# Design review: a nanobody against a bacterial helix-turn-helix domain-containing protein

Target, a bacterial helix-turn-helix domain-containing protein: MHEIMNAKGGQDTSRALLSGWISRADLAQELEVTEGTLRRWTLERWGPPCIRAGRKIYYRRSAVIEWLEDQEAADLRRARRGARR

Starting nanobody, numbered sequentially along the chain: QVQLVESGGGLVQPGGSLRLSCAASGITGKIVIAGWYRQAPGKQRELVARSYLFGYTDYADSVKGRFTISRDNDKSTVYLQMNSLKPEDTAVYYCNIGTLNPPPPELRTSWGQGTQVTVSS

Predicted starting complex, target first:
Amino acid sequence: MHEIMNAKGGQDTSRALLSGWISRADLAQELEVTEGTLRRWTLERWGPPCIRAGRKIYYRRSAVIEWLEDQEAADLRRARRGARR
Amino acid sequence: QVQLVESGGGLVQPGGSLRLSCAASGITGKIVIAGWYRQAPGKQRELVARSYLFGYTDYADSVKGRFTISRDNDKSTVYLQMNSLKPEDTAVYYCNIGTLNPPPPELRTSWGQGTQVTVSS
Repeated sequence: MHEIMNAKGGQDTSRALLSGWISRADLAQELEVTEGTLRRWTLERWGPPCIRAGRKIYYRRSAVIEWLEDQEAADLRRARRGARR
Repeated sequence: QVQLVESGGGLVQPGGSLRLSCAASGITGKIVIAGWYRQAPGKQRELVARSYLFGYTDYADSVKGRFTISRDNDKSTVYLQMNSLKPEDTAVYYCNIGTLNPPPPELRTSWGQGTQVTVSS
């Protein structure tokens, strides 16, 4: 138990789904885009942050969620200003 | 354009159940955020439930254990199962969906017009 504080803790089973990493290939599949699209987002400094581990690119699952939350907040601010809705 | 149509609201007695549905049309990208918000008279709109990628969900403390958000991506429909309803749950419930439009430089959210839920004897 102590060595795996989030595992089997009563806190939240849904948060356990955010631990760990997802490869660029698997994230592309999840988002229904190509790996090339994800690479282009990174080059354009848009999209969730990633790291290189050896020859592969990985995304922390929590970072993907945090990125989505940030995008949602940005869009909500645009809607409140009446820019587009 | 994305259009959201909520349904399933109504009048129900305390302890009862309702299932809200939000059908989305005009979707041109992947639904990556889905949520339900509510607004009671004289109150600010508040989050009830959100669903993200990876099966991650987030709930307001007041509804945990009683409400369950789910979605059917094949039908572009988001649900809120509401059990053990209380008078305090009385509000207009709004659906919210965020999509990534390829090729996207932005995430776009859309809101429904709301459905009334009234919990009263």

All structures and effects here were computed, not measured, with each outcome drawn from a comparison of predicted interfaces.

## Step 1: I33F and G55A

Honestly, the I33F/G55A mutant looked like a step backward in the predictions, and the starting design remained the running best. In CDR1, I33 had rested against target L68 and E72, whereas F33 kept only E72. In CDR2, G55 had grazed target S14 and L17, and A55 grazed only L17. Binder R108 also left target R84. The loss of hydrophobic contact with L68 may have mattered, but neither mutation was tested alone.

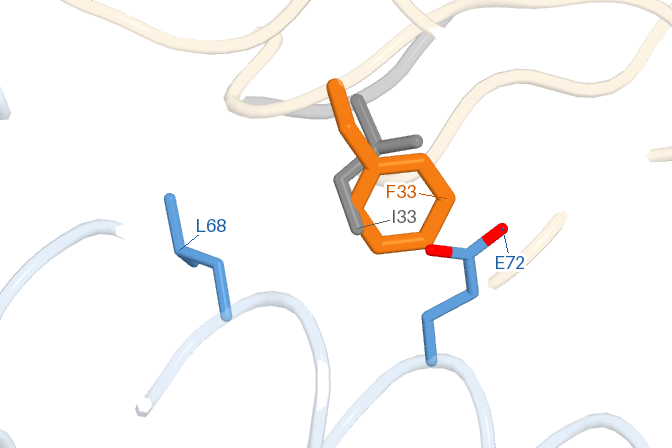
I33F beside target L68 and E72, with the old side chain gray, the new one orange and target residues blue. The close-ups each come from a single predicted structure, whose polar contacts are dashed; some don't hold up in repeat predictions, and the text doesn't count them.

## Step 2: Y56S

My guess from the models was that Y56S weakened binding, and it was dropped. The CDR2 tyrosine had spread across target S14, R15, L18 and I65, while serine only brushed I65. Binder T109 also lost its packing against target D75. Serine was probably too short to cover this partly hydrophobic surface.

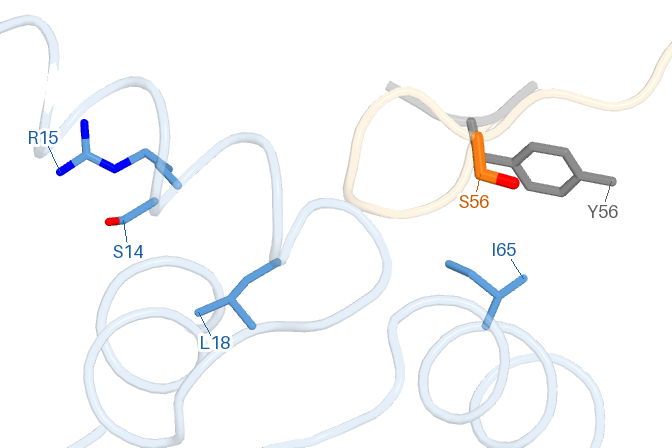
Y56S with target S14, R15, L18 and I65.

## Step 3: E106R

When E106R was introduced into the running best, predicted binding held steady, so E106 stayed. This CDR3 glutamate had only skimmed target W46 and R78, and arginine put a like charge near R78. Binder L107 gained a backbone hydrogen bond to target Q71, while binder L53 and R108 lost contact with target E30 and R84, respectively. Any repulsion was apparently mild or offset by these changes.

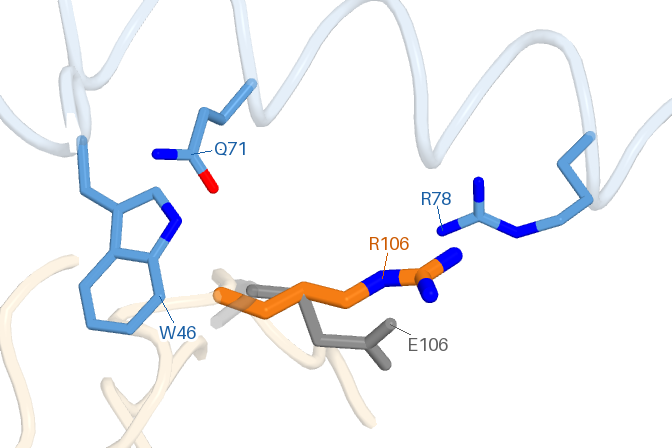
E106R with target W46, Q71 and R78.

## Step 4: P105L

The P105L mutant looked like a wash in the models and was not kept. In CDR3, P105 had made only glancing contact with target W46, whereas leucine settled against target W41. Binder Y52 gained a hydrogen bond to target E69, and binder T109 stopped packing against target D75. Leucine is a reasonable partner for tryptophan, but the added contact brought no clear benefit.

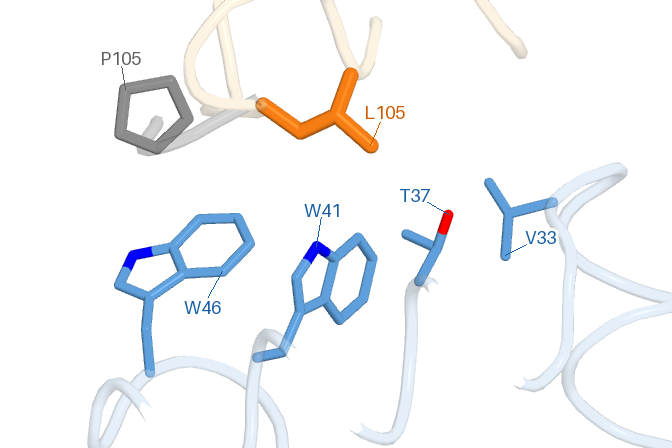
P105L with target V33, T37, W41 and W46.

## Step 5: T109H

My reading of the prediction was that T109H weakened binding, and T109 was retained. This CDR3 threonine had packed against target D75 and hydrogen-bonded to it, including through the backbone. Histidine preserved those interactions and also reached target E72, while binder R108 moved off target R84. The contacts did not clearly explain the decline.

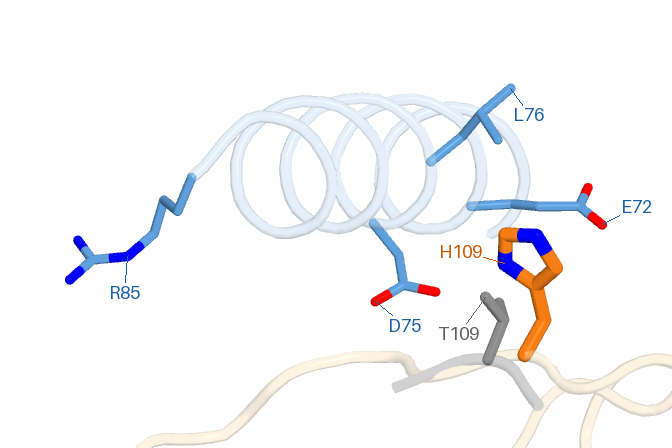
T109H with target E72, D75, L76 and R85.

## Step 6: Y56K

With Y56K in the running best, modelled binding held steady, and the tyrosine stayed. Lysine gave up target S14, R15 and L18 but still lay against I65. Binder F54 gained target L27, and binder T109 lost its packing on target D75. Set beside Y56S, this suggested that position 56 needed enough length to reach I65, which lysine's aliphatic stem could supply without a ring.

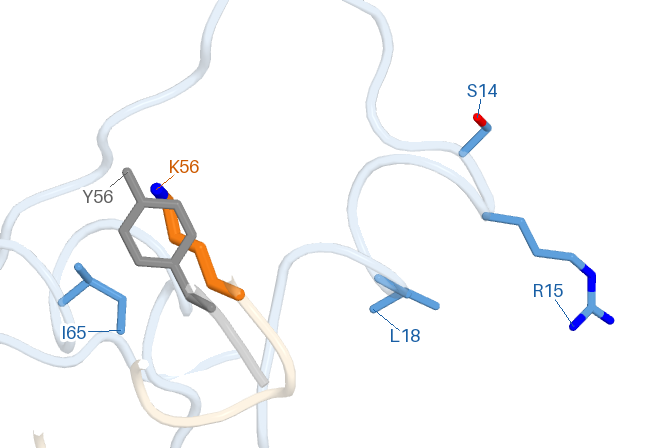
Y56K with target S14, R15, L18 and I65.

## Step 7: S110N

Honestly, S110N looked like a wash in the predictions, and it was set aside. Neither residue at this CDR3 position held a consistent contact with the target, so a swap between small polar side chains probably had little to act on. Binder T109 again lost its packing against target D75, without evident cost.

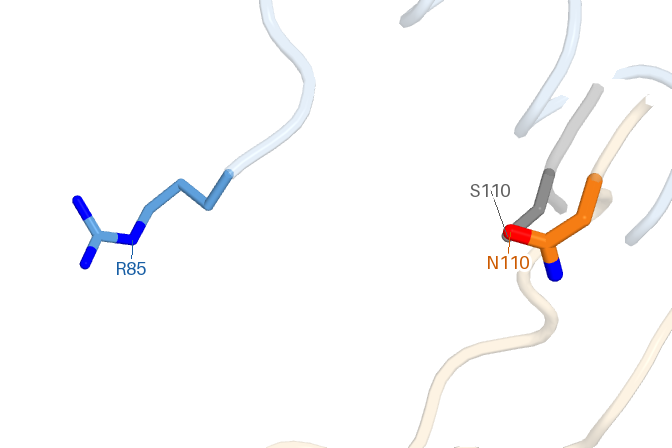
S110N with target R85.

## Step 8: R108K

My guess from the models was that R108K left binding about unchanged, so it was not carried forward. In CDR3, R108 had leaned on target R84 despite their shared positive charge. Lysine left R84 and only grazed target D75, while binder L53 lost target E30. The arginine pairing seemed to offer little net benefit, perhaps because repulsion offset the packing.

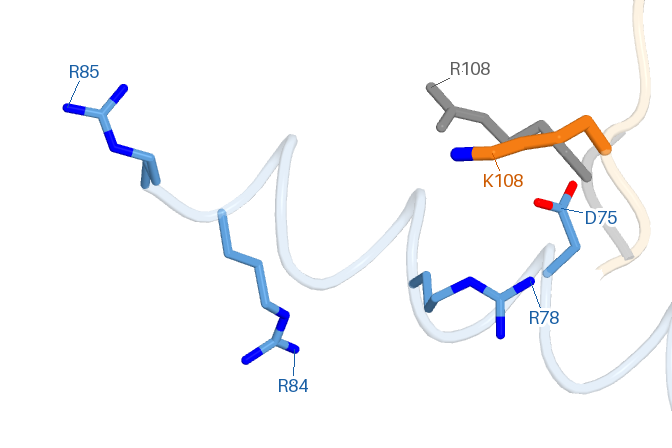
R108K with target D75, R78, R84 and R85.

## Step 9: R50Y

When R50Y was introduced, predicted binding declined sharply, and the mutation was rejected. R50, in CDR2, had formed a salt bridge with target E72. The mutant could not be placed reliably on the target, so its new contacts were unknown. Losing the charge pair was a likely cause, although a poor fit of the ring could also have contributed.

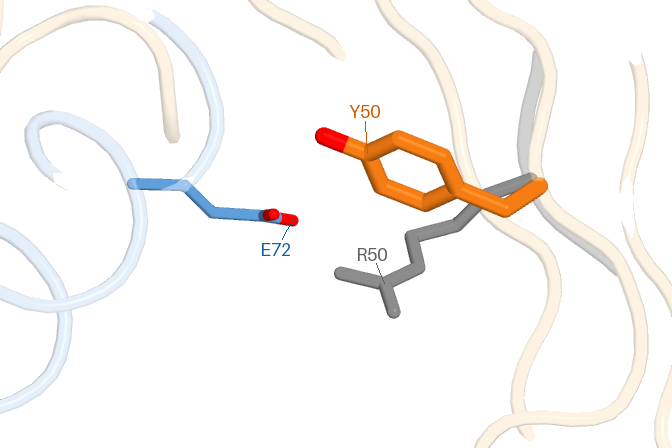
R50Y with target E72, the variant laid onto the earlier design's pose.

## Step 10: L53Y and P104R

The L53Y/P104R mutant came out about even in the predictions and was not adopted. In CDR2, Y53 kept leucine's contacts with target E30, L31 and L68 and added a hydrogen bond to E30. In CDR3, P104 had rested on target W46, whereas R104 only brushed W41.

Target E69 gained a salt bridge from binder R50 and a hydrogen bond from binder Y52, but also came near the like charge of binder D58. Binder F54 lost target I22 and V64, and binder R108 no longer set its charge close to target R84. Polar gains may have balanced the lost hydrophobic packing.

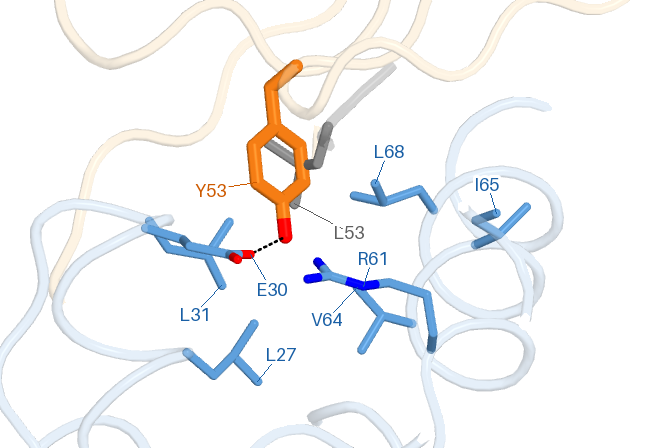
L53Y with target L27, E30, L31, R61, V64, I65 and L68.

## Step 11: L53Y

My reading of the models was that L53Y alone greatly weakened binding, so L53 stayed. Leucine had fitted against target E30, L31 and L68, but the tyrosine mutant had no dependable binding pose. Bulk alone could not explain this, since the same ring had been accommodated alongside P104R. Its effect seemed to depend on context, for reasons the contacts did not reveal.

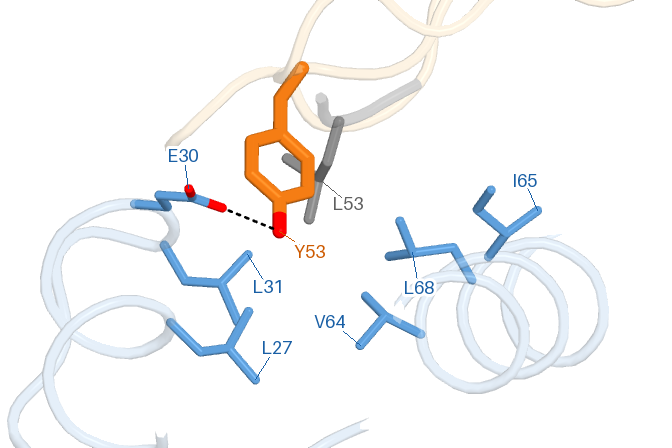
L53Y with target L27, E30, L31, V64, I65 and L68.

## Step 12: P103L

When P103L was introduced, predicted binding improved, and the mutant became the running best. The CDR3 proline had only grazed target R40, and leucine made no lasting contact at all. The gains lay nearby, where binder L100 added target W46 and binder P102 reached target V33, although binder T109 lost its packing on target D75. Removing one proline from a run of them may have let the loop settle more closely against this hydrophobic surface.

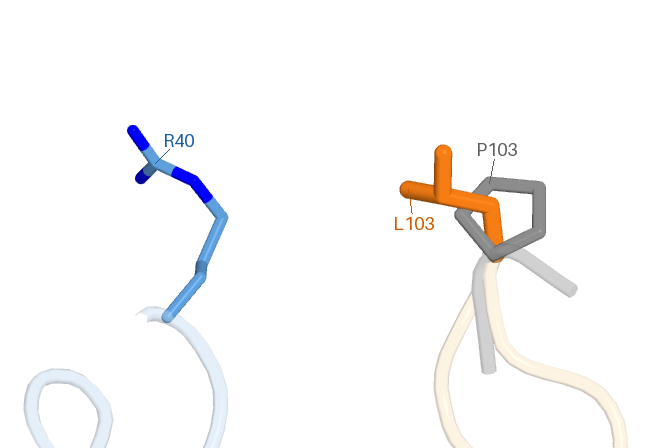
P103L with target R40.

## Step 13: F54L and P105R

Honestly, the F54L/P105R mutant looked like an improvement in the models, and both mutations joined P103L in the running best. In CDR2, F54 had covered target I22, R61, V64 and I65, while L54 kept R61 and V64 and picked up E30. In CDR3, P105 by now touched target W41 and W46. Arginine kept both and added a salt bridge to target E44, its long stem and charged tip suiting tryptophans beside an acid.

The pose shifted as well. Binder E106 packed and formed a salt bridge with target R78, and binder L107 made a backbone hydrogen bond to it. Binder L53 lost target L68, and binder Y56 lost target S14 and R15. The new CDR3 interactions plausibly outweighed these losses, but the gain could not be assigned to either mutation.

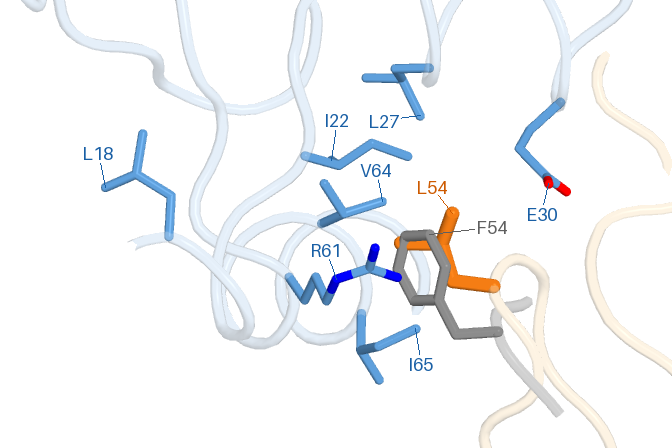
F54L with target L18, I22, L27, E30, R61, V64 and I65.

## Step 14: L54P and N96L

My guess from the predictions was that L54P with N96L weakened binding, and neither was kept. P54 lost leucine's hold on target E30, R61 and V64. In CDR3, N96 had skimmed target E72, and L96 did little more, skimming E72 and L76. Binder R50 moved its salt bridge from target E72 to E69, while binder Y52 moved its hydrogen bond the opposite way and gained target L68. Binder L53 lost target E30. Proline's short ring and constrained backbone may have unsettled CDR2, though N96L could have shared the blame.

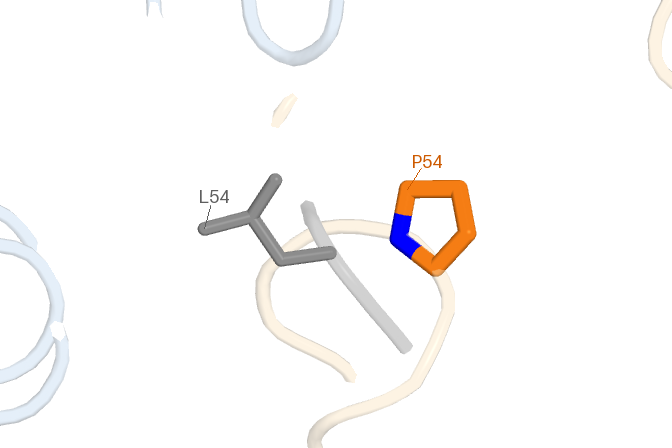
L54P, with the old binder laid onto the new pose and no target residue close enough to draw.

## Step 15: L107A

With L107A in the running best, modelled binding declined steeply, and the leucine was retained. This CDR3 residue had lain against target Q71 and E72, with a backbone hydrogen bond to R78. Alanine made no consistent contact, and the nanobody took a different pose. Since alanine can make the same backbone bond, leucine's side chain was probably what held this stretch against the target helix.

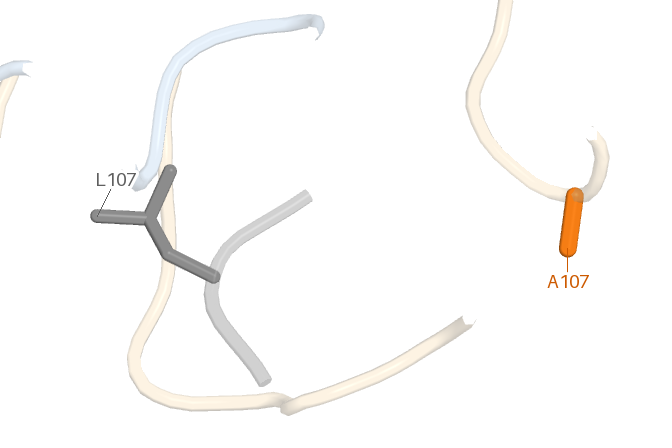
L107A, with the old binder laid onto the new pose and no target residue close enough to draw.

## Step 16: R105E

The R105E mutant looked like a large step backward in the predictions and was discarded. Glutamate kept target W46 but lost W41, and the salt bridge with target E44 became a like-charge encounter. The pose shifted, binder E106 lost its packing on target R78, and a new salt bridge from E105 to target R40 did not compensate. Proline and leucine had been tolerated here earlier, so placing an acid beside E44 probably cost more than simply removing the positive charge would have.

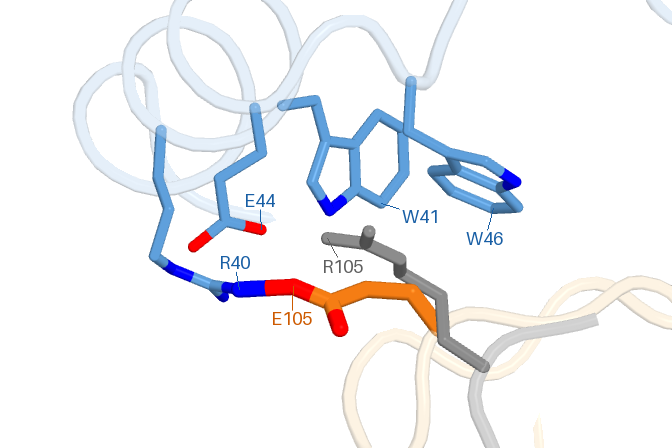
R105E with target R40, W41, E44 and W46.

## Step 17: Y52F

My reading of the models was that Y52F left binding about unchanged, so Y52 stayed. In CDR2, phenylalanine kept target I65 and E69 and added L68, but lost the hydrogen bond to E69. Binder R50 gained a salt bridge to E69, binder D58 approached that same acid, and binder T109 reached target L76. Binder L100 lost target W46, and binder E106 lost target R78. The ring seemed to matter more than its hydroxyl.

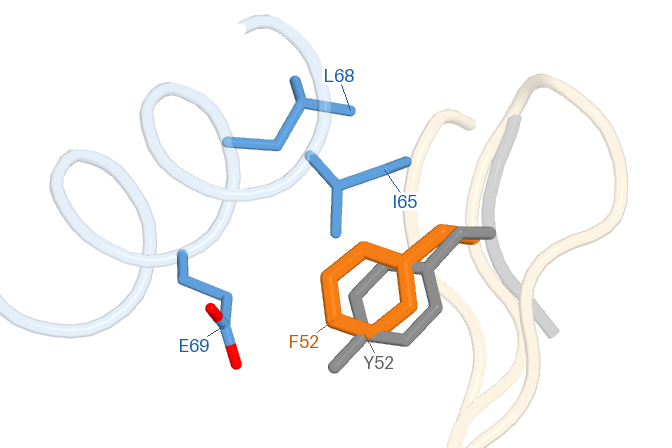
Y52F with target I65, L68 and E69.

## Step 18: L54Q

When L54Q was introduced, predicted binding fell sharply, and L54 was retained. Leucine had packed against target E30, R61 and V64, whereas glutamine only brushed E30. Together with the results for phenylalanine and proline, this suggested that the site needed a sizeable hydrophobic side chain, which a polar amide of similar size could not replace.

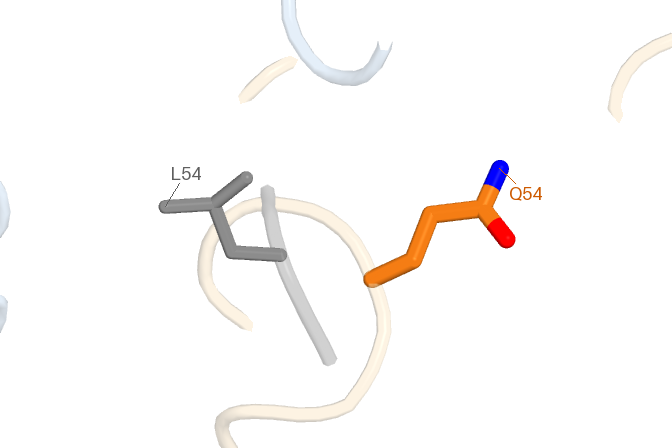
L54Q, with the old binder laid onto the new pose and no target residue close enough to draw.

## The final design and what the target wants

The best design overall came from step 13 and carried F54L, P103L and P105R. It had a confidently modelled interface and was predicted to bind far better than the start.

Final nanobody: QVQLVESGGGLVQPGGSLRLSCAASGITGKIVIAGWYRQAPGKQRELVARSYLLGYTDYADSVKGRFTISRDNDKSTVYLQMNSLKPEDTAVYYCNIGTLNPLPRELRTSWGQGTQVTVSS

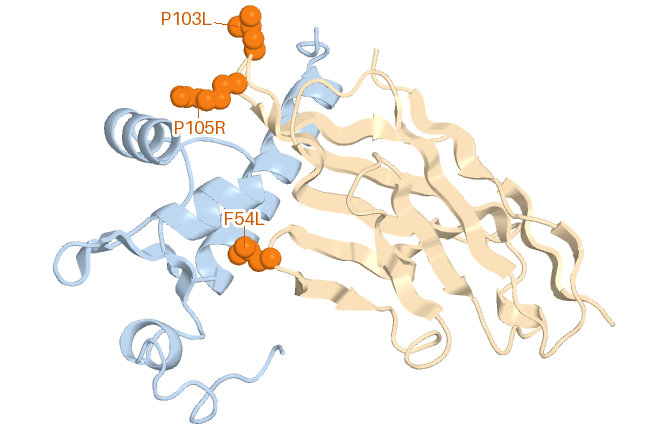
The final complex, with the target pale blue, the binder pale orange and the side chains that differ from the start as orange spheres.

In CDR2, the predictions favored R50 opposite target E72, leucine at 53 against target E30 and L31, and a sizeable hydrophobic residue at 54 near target R61 and V64. Either aromatic tried at 52, and either tyrosine or lysine at 56, served to cover target I65. CDR1 kept K30 paired with target E32, and V32 and I33 on target L68, though none of these was tested alone.

In CDR3, the models favored leucine over proline at 103, apparently helping binder L100 cover target W46 as well as W41 and W67. They also favored a design with R105 spanning target W41, W46 and E44, along with L107 against target Q71 and E72, and T109 hydrogen-bonded to target D75. Binder positions 106, 108 and 110 tolerated the swaps tried in the starting design.

The predictions argued most strongly against tyrosine at binder position 50, L53Y on its own, glutamine at 54, glutamate at 105 and alanine at 107, and less strongly against serine at 56 and histidine at 109. Overall, they favored keeping the target's hydrophobic patches covered while meeting its E44 and E72 with positive charge.